# Mutating a minibinder against an anti-sigma B factor antagonist

Target, the anti-sigma B factor antagonist from Catenuloplanes: MPTTRILTRDGPACLEAVGEFDRDNHHEIAAAVRHAISRGHPHITLDLRGVTYLDASAVRTLMACRYLALAHGGGLRVLHANGVVAFVLDATGAGAALSWNG

Starting minibinder, 75 residues: MTKEEIDKMADEITGNLILLAQLTKKPAENFQEIVETGDLTEENLNKVVEGVEQIILLAKRTAKSIKEYKKAVHA

In silico complex, binder last:
């Protein structure tokens, strides 16, 4: 079974999400984002290249993370929203709000 | 399970059923456009397949969640 994980890349607020994100584990994204913010890094880049599944809970968590980062003077930038991720984010309308650049 | 936990399950199920509704039009629209424009590349067709596969996966997991909810409500 693939392991869901969040990795730090190229800096403390440069995160990569890998695997499936749903009701059971969407909190891992929120935890990583809160951790970066608590360390003074509210400008967060989240790379989704390794994400293979998102449900409604995961989309809500991404939006909540964006608002949290904005509340601390930063923001959430999503990278590599292709394939499955782009499909879900486009269908929900969340892609426009997350300000991603392919 | 507590009433709060059961109610949270219902909210999550509802969210995923709404997501399914939002997703179902996308592969149809994408496929129709590909056919109408004649842009029948493997890349374009694979995107449609991937979209349908995501819908199937979400639907299967939502059905599992509904079965869990049913057990919790009738326990």
């Amino acid at each position: 079974m693939p392991t869901t994980r969040i990795l730090t890349r190229d800096g403390p607020a440069c995160l990569e999400a890998v695997g499936e994100f749903d009701r059971d584990n969407h909190h891992e994204i929120a935890a990583a984002v809160r951790h970066a913010i608590s360390r003074g890094h509210p400008h967060i880049t989240l790379d989704l290249r390794g994400v293979t599944y998102l449900d409604a809970s995961a989309v809500r968590t991404l939006m909540a993370c964006r608002y949290l980062a904005l509340a601390h003077g930063g923001g959430l930038r999503v990278l590599h929203a292709n394939g499955v991720v782009a499909f879900v984010l486009d269908a929900t309308g969340a892609g426009a709000a997350l300000s991603w650049n392919g | 399970m507590t009433k709060e936990e059961i109610d949270k399950m219902a909210d999550e199920i509802t969210g995923n059923l709404i997501l399914l509704a939002q997703l179902t039009k996308k592969p149809a629209e994408n496929f129709q456009e590909i056919v109408e424009t004649g842009d029948l590349t493997e890349e374009n067709l694979n995107k449609v397949v991937e979209g349908v596969e995501q819908i199937i996966l979400l639907a299967k997991r939502t059905a599992k969640s509904i079965k869990e909810y049913k057990k919790a409500v009738h326990a």

The target site has a largely hydrophobic patch, formed by Val84, Phe87, Val88 and Ala91 on a helix, and a more polar region, where loops carry Glu20, Arg23, Tyr53 and Asp55 beside the helical Ala56. The binder lays two helices across this surface.

All structures and binding effects here are computed predictions, with no experimental measurement behind them. Each mutant is built on the baseline, the best design so far, and compared with it. Mutations always refer to the binder.

## 1. Mutant E12N+G15V+K26A

Problem: Estimate whether E12N+G15V+K26A improves, impairs, or maintains binding.

Solution: It is predicted to impair binding severely. In the baseline's first helix, Glu12 forms a salt bridge with target Arg23, Gly15 grazes target Ala56 and Arg60, and Lys26 lies against target Phe87 and Ala91. The mutant cannot be placed reliably on the target. Lost contacts or crowding by valine could be responsible, but the effects cannot be separated.

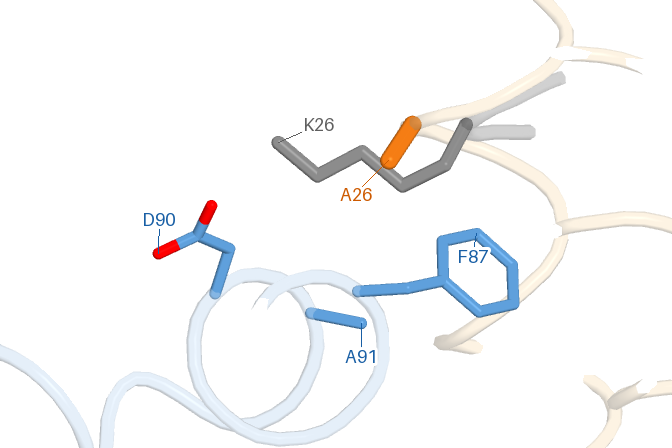
K26A laid onto the earlier design's pose near target Phe87, Asp90 and Ala91, with the old side chain gray, the new one orange and target residues blue. In every panel, a dashed line is a polar contact in that particular model; only those that persist from model to model count as bonds in the text.

## 2. Mutant G51W+L58E

Problem: What does G51W+L58E do to the strength of the complex?

Solution: It greatly weakens the modelled complex, leaving no dependable binding arrangement. On the baseline's second helix, Gly51 only brushes target Phe87, while Leu58 rests on target Tyr53. Tryptophan may be too bulky, or glutamate may bring an unwelcome charge to a hydrophobic contact.

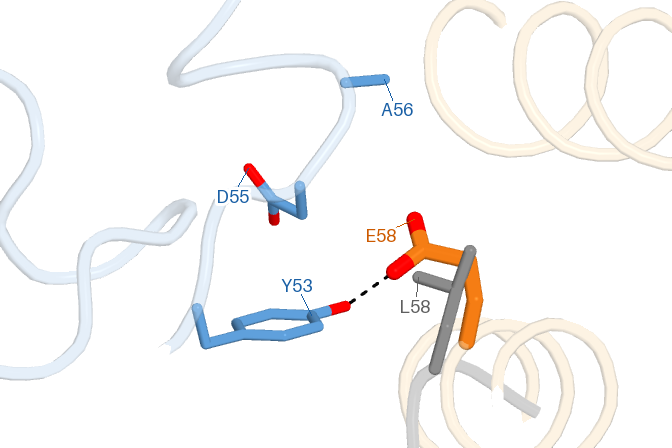
L58E with target Tyr53, Asp55 and Ala56.

## 3. Mutant I55S

Problem: Is I55S a neutral change as far as binding goes?

Solution: Yes, it is predicted to be neutral, so the baseline stays. Binder Ile55, on the second helix, touches target Phe87, whereas the small, polar serine makes no lasting contact. This particular contact with the ring appears dispensable.

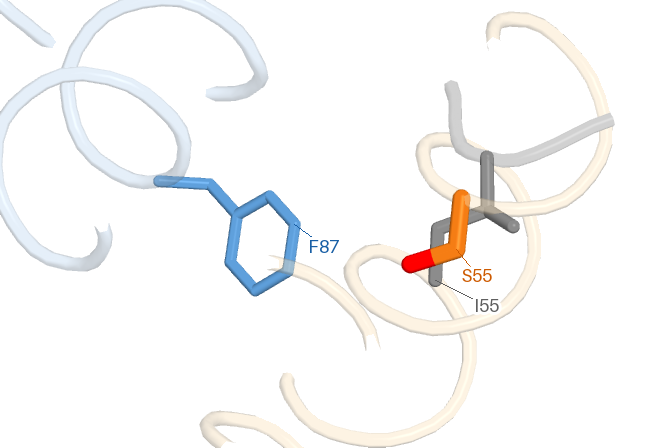
I55S with target Phe87.

## 4. Mutant G15Y+L58M

Problem: Estimate whether G15Y+L58M improves, impairs, or maintains binding.

Solution: It is expected to maintain binding and is not kept. Binder Tyr15 leans on target Arg60, which glycine scarcely reaches. Binder Met58 preserves leucine's contact with target Tyr53, as suits a flexible hydrophobic substitute, and also reaches target Asp55. The added contacts bring no evident benefit.

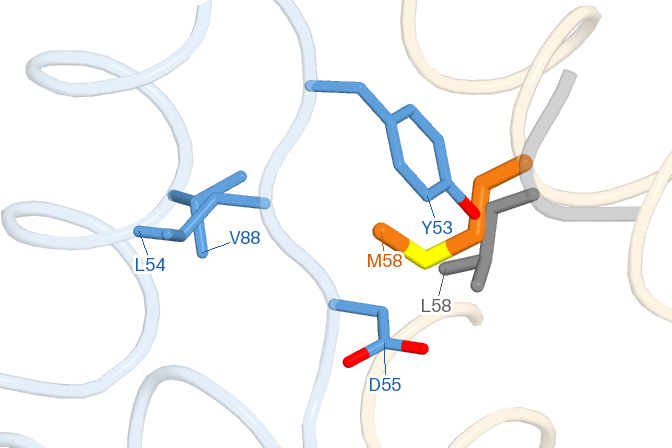
L58M with target Tyr53, Leu54, Asp55 and Val88.

## 5. Mutant K26V

Problem: What does K26V do to the strength of the complex?

Solution: Nothing notable is predicted, and the baseline stands. On the first helix, valine meets target Phe87 and Ala91 just as lysine does, while binder Leu19 picks up target Val88. Lysine's hydrocarbon stem probably matters more here than its charge.

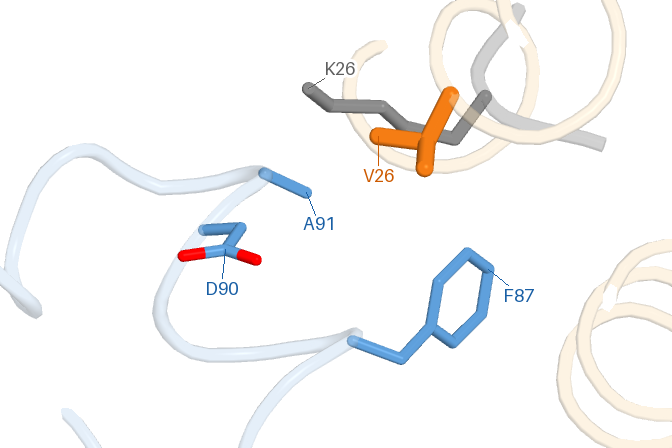
K26V with target Phe87, Asp90 and Ala91.

## 6. Mutant I55V+R61K

Problem: Is I55V+R61K neutral for binding?

Solution: No, it is predicted to be detrimental. Binder Arg61, on the second helix, forms a salt bridge with target Glu20 and lies against target Tyr53; the mutant's placement is uncertain. Since binder position 55 tolerates serine, R61K is the likelier cause. Lysine keeps the charge but lacks the flat guanidinium group that suits both a carboxylate and an aromatic ring.

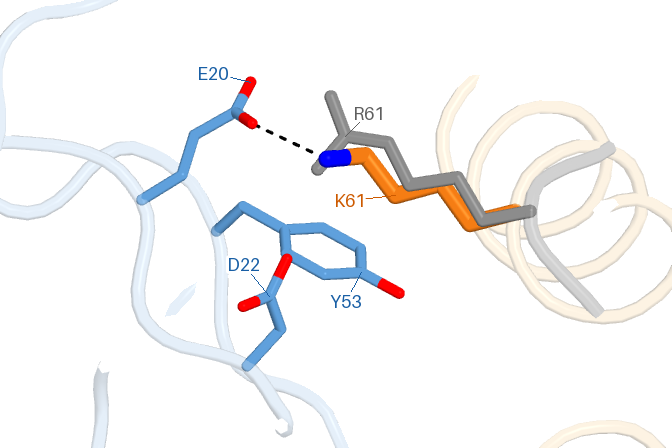
R61K with target Glu20, Asp22 and Tyr53.

## 7. Mutant L23Y+P27A

Problem: Estimate whether L23Y+P27A improves, impairs, or maintains binding.

Solution: Predicted binding is maintained, and the pair is not adopted. On the first helix, Tyr23 keeps leucine's contacts with target Phe87, Val88 and Ala91 and adds a hydrogen bond to the backbone of target Leu54. Binder Ala27 touches target Phe87 as proline does, but binder Ile55 loses that ring. Gains and losses may cancel, or each may be small.

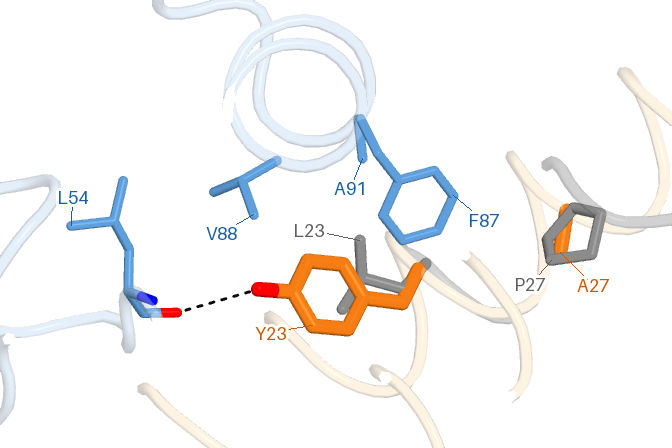
L23Y+P27A with target Leu54, Phe87, Val88 and Ala91.

## 8. Mutant E53K

Problem: What does E53K do to the strength of the complex?

Solution: Its computed strength hardly changes, so glutamate stays. Neither side chain at this second-helix position makes steady contact with the target, which probably explains why a charge reversal is tolerated.

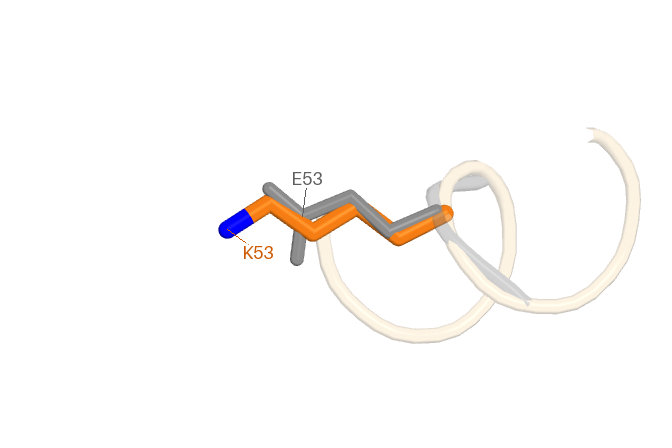
E53K, with no target residue close enough to be drawn.

## 9. Mutant N16H

Problem: Is N16H a neutral change as far as binding goes?

Solution: No, it is predicted to be highly detrimental. Binder Asn16, on the first helix, sits against target Asp55 and hydrogen-bonds to the backbone of target Ala56. With histidine, no convincing bound arrangement emerges. A backbone partner demands precise distance and direction, which the larger ring presumably cannot supply.

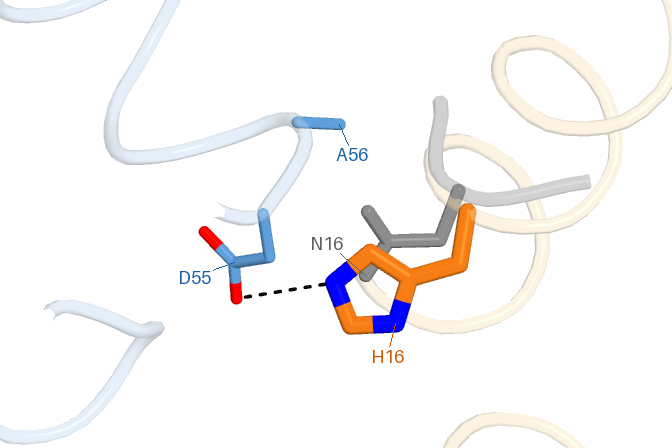
N16H with target Asp55 and Ala56.

## 10. Mutant L19R+G51E

Problem: Estimate whether L19R+G51E improves, impairs, or maintains binding.

Solution: It is expected to impair binding greatly, and the mutant's contacts are unresolved. In the baseline, Leu19 on the first helix nestles against target Asp55 and Ala56, and Gly51 lies near target Phe87. Arginine may be too long for leucine's space despite the nearby acid, and glutamate may suit the aromatic patch poorly. Either could account for the loss.

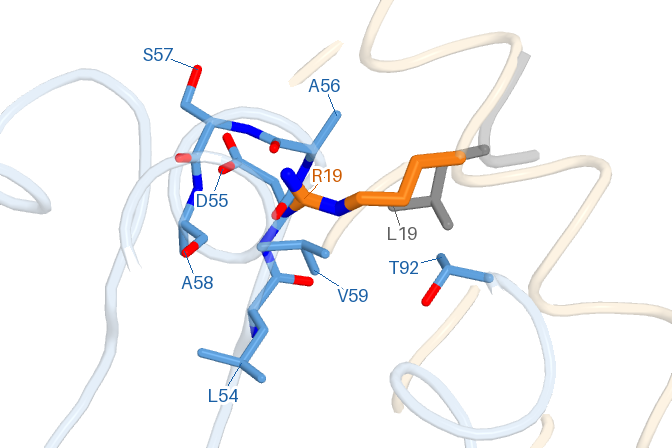
L19R laid onto the earlier design's pose, with target residues including Leu54, Asp55, Ala56 and Thr92.

## 11. Mutant L23E+L58Q

Problem: What does L23E+L58Q do to the strength of the complex?

Solution: It sharply weakens the predicted complex, whose geometry becomes unreliable. In the baseline, Leu23 covers target Phe87, Val88 and Ala91, and Leu58 meets target Tyr53. Polar replacements probably pay a price for shedding water against these surfaces, though neither mutation is tested alone.

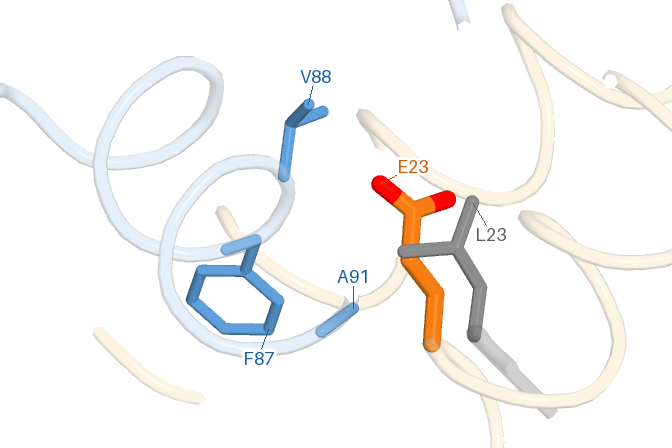
L23E with target Phe87, Val88 and Ala91.

## 12. Mutant L23I+R61N

Problem: Is L23I+R61N neutral for binding?

Solution: No, the computed effect is detrimental, with no trustworthy placement of the binder. Asparagine is short and uncharged, so it cannot reproduce the salt bridge from binder Arg61 to target Glu20. Isoleucine, branching closer to the backbone than leucine, may also fit less well against target Phe87, Val88 and Ala91.

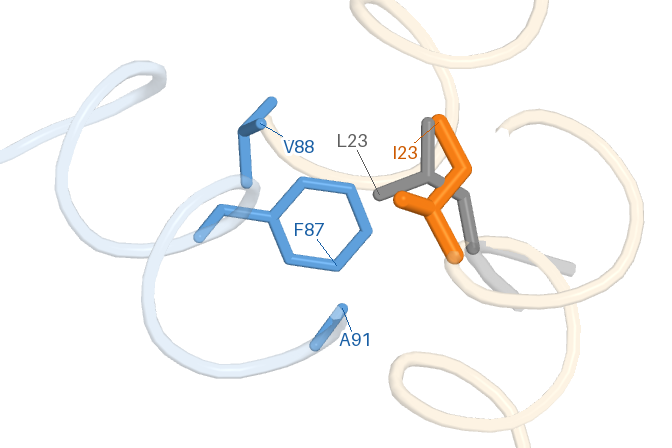
L23I with target Phe87, Val88 and Ala91.

## 13. Mutant Q54F

Problem: Estimate whether Q54F improves, impairs, or maintains binding.

Solution: It is predicted to improve binding, and this mutant becomes the baseline. Binder Gln54, on the second helix, touches target Tyr53, Val84 and Phe87; phenylalanine keeps these and reaches target Val88. An aromatic ring plausibly suits this hydrophobic neighbourhood better than a polar amide. Nearby, binder Leu19 gains contact with target Val88 as binder Leu23 loses it.

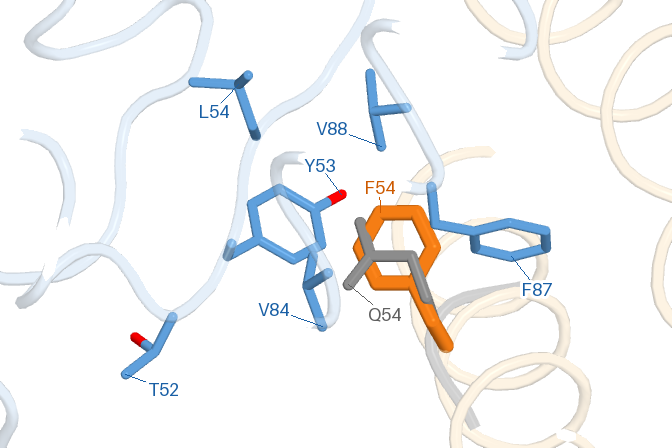
Q54F with target residues including Tyr53, Val84, Phe87 and Val88.

## 14. Mutant G51Q+S65D

Problem: What does G51Q+S65D do to the strength of the complex?

Solution: It strengthens the modelled complex, and both mutations join Q54F in the baseline. On the second helix, Gln51 settles against target Phe87, which glycine only skims. Binder Asp65 forms a salt bridge with target Arg23, where serine has no stable contact. Either the packing or the charge pairing could help; their shares are unknown.

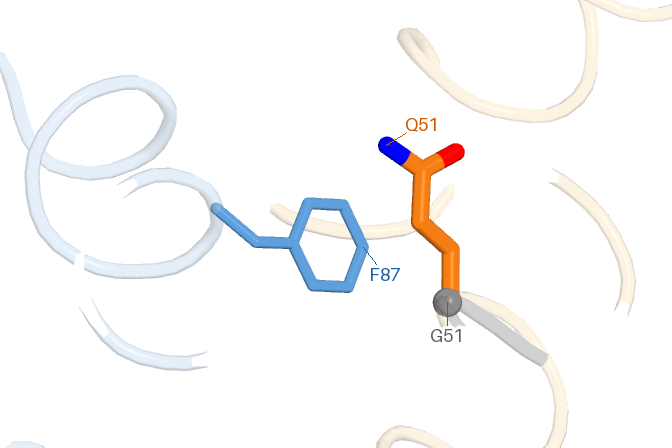
G51Q with target Phe87.

## 15. Mutant P27A+L40V+K70A

Problem: Is P27A+L40V+K70A a neutral change as far as binding goes?

Solution: No, it is predicted to be beneficial, and all three mutations are carried forward. Binder Ala27 retains proline's contact with target Phe87. Binder positions 40, in a loop, and 70, in the second helix, have no steady target contact before or after. Binder Lys26 regains target Ala91, while binder Leu19 loses target Val88.

These contacts do not explain the gain. Removing proline may favor the first helix, but P27A brings no benefit alongside L23Y in mutant 7, so it cannot simply take the credit.

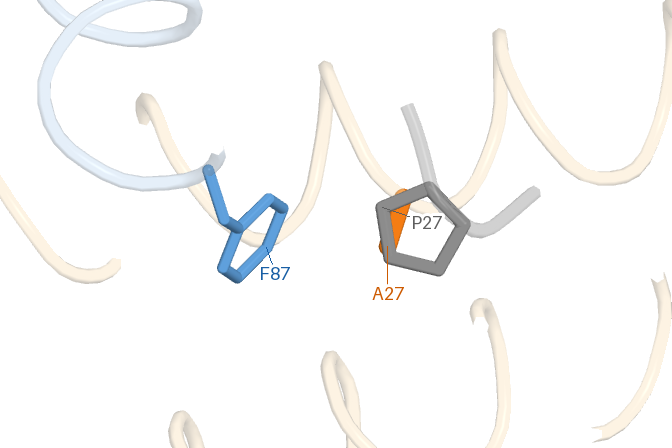
P27A with target Phe87.

## 16. Mutant E12D

Problem: Estimate whether E12D improves, impairs, or maintains binding.

Solution: It is expected to maintain binding, and the baseline is unchanged. Binder Glu12, on the first helix, now touches target Arg23 without a salt bridge. The shorter aspartate keeps that contact and pairs with target Arg60. Competition from water may leave the new salt bridge with little net value.

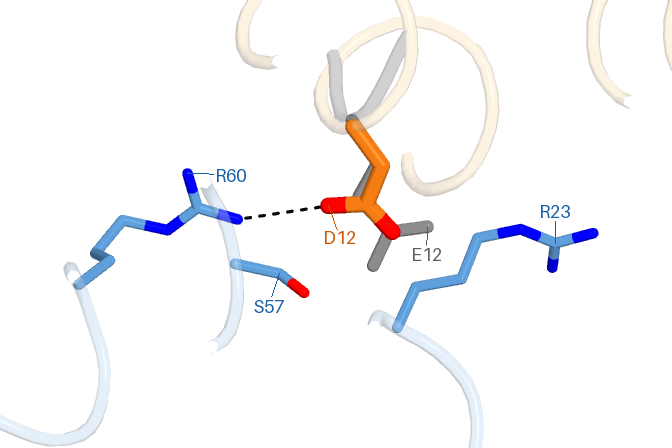
E12D with target Arg23, Ser57 and Arg60.

## 17. Mutant D11R+Q51G+D65S

Problem: What does D11R+Q51G+D65S do to the strength of the complex?

Solution: Nothing notable, by prediction, so the baseline stays. Binder position 11, on the first helix, holds no steady target contact with either side chain. The two reversions reduce the packing against target Phe87 and the salt bridge with target Arg23 to glancing touches. The contacts gained in mutant 14 thus seem inessential in this background, unless D11R compensates indirectly.

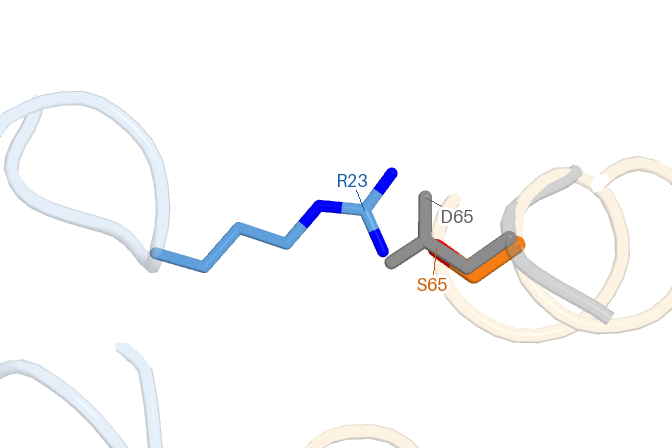
D65S with target Arg23.

## 18. Mutant L23F+A27V+R61T

Problem: Is L23F+A27V+R61T neutral for binding?

Solution: No, it is predicted to be severely detrimental, and no reliable complex emerges. Threonine lacks the charge and reach that binder Arg61 offers target Glu20 and Tyr53. Larger residues at binder positions 23 and 27 might also crowd target Phe87, although the earlier tolerance of L23Y argues against blaming phenylalanine's size alone.

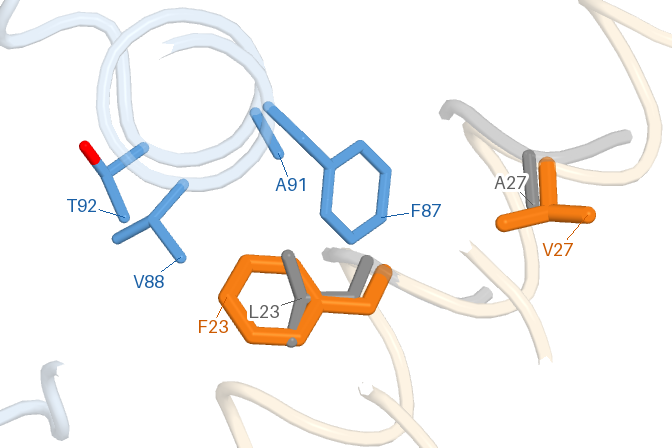
L23F+A27V with target Phe87, Val88, Ala91 and Thr92.

## The resulting design

The best design is mutant 15, which carries P27A+L40V+G51Q+Q54F+S65D+K70A relative to the start. It is predicted to be far better than the starting binder, and its interface is modelled with confidence.

Final sequence: MTKEEIDKMADEITGNLILLAQLTKKAAENFQEIVETGDVTEENLNKVVEQVEFIILLAKRTAKDIKEYAKAVHA

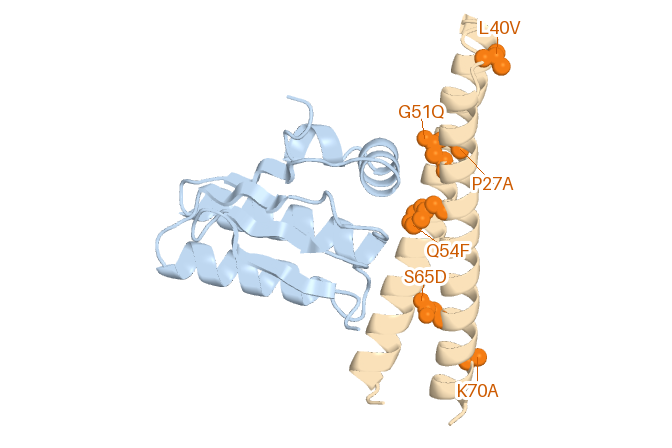
The whole final complex, with the target pale blue, the binder pale orange and side chains that differ from the start as orange spheres.

## What this target wants from a binder

The predictions favor hydrophobic coverage of target Tyr53 and the patch around target Phe87. Phenylalanine at binder position 54 is the one improvement traced to a single mutation. Nearby, binder position 23 accepts leucine or tyrosine, 26 lysine or valine, and 27 proline or alanine.

On the polar side, they favor binder Asn16, a small amide, against the backbone of target Ala56, with binder Leu19 alongside. They also favor binder Arg61 spanning target Glu20 and Tyr53: every mutant replacing it fares worse, though each carries other mutations. Binder Asp65 and Glu68 complement target Arg23, but the binder's Asp65, Gln51 and Ile55 appear replaceable.

The predictions argue most directly against histidine at binder position 16. More tentatively, since the evidence comes from combined mutations, they discourage charges at binder positions 19, 23, 51 and 58, tryptophan at 51, glutamine at 58, and the combination E12N+G15V+K26A.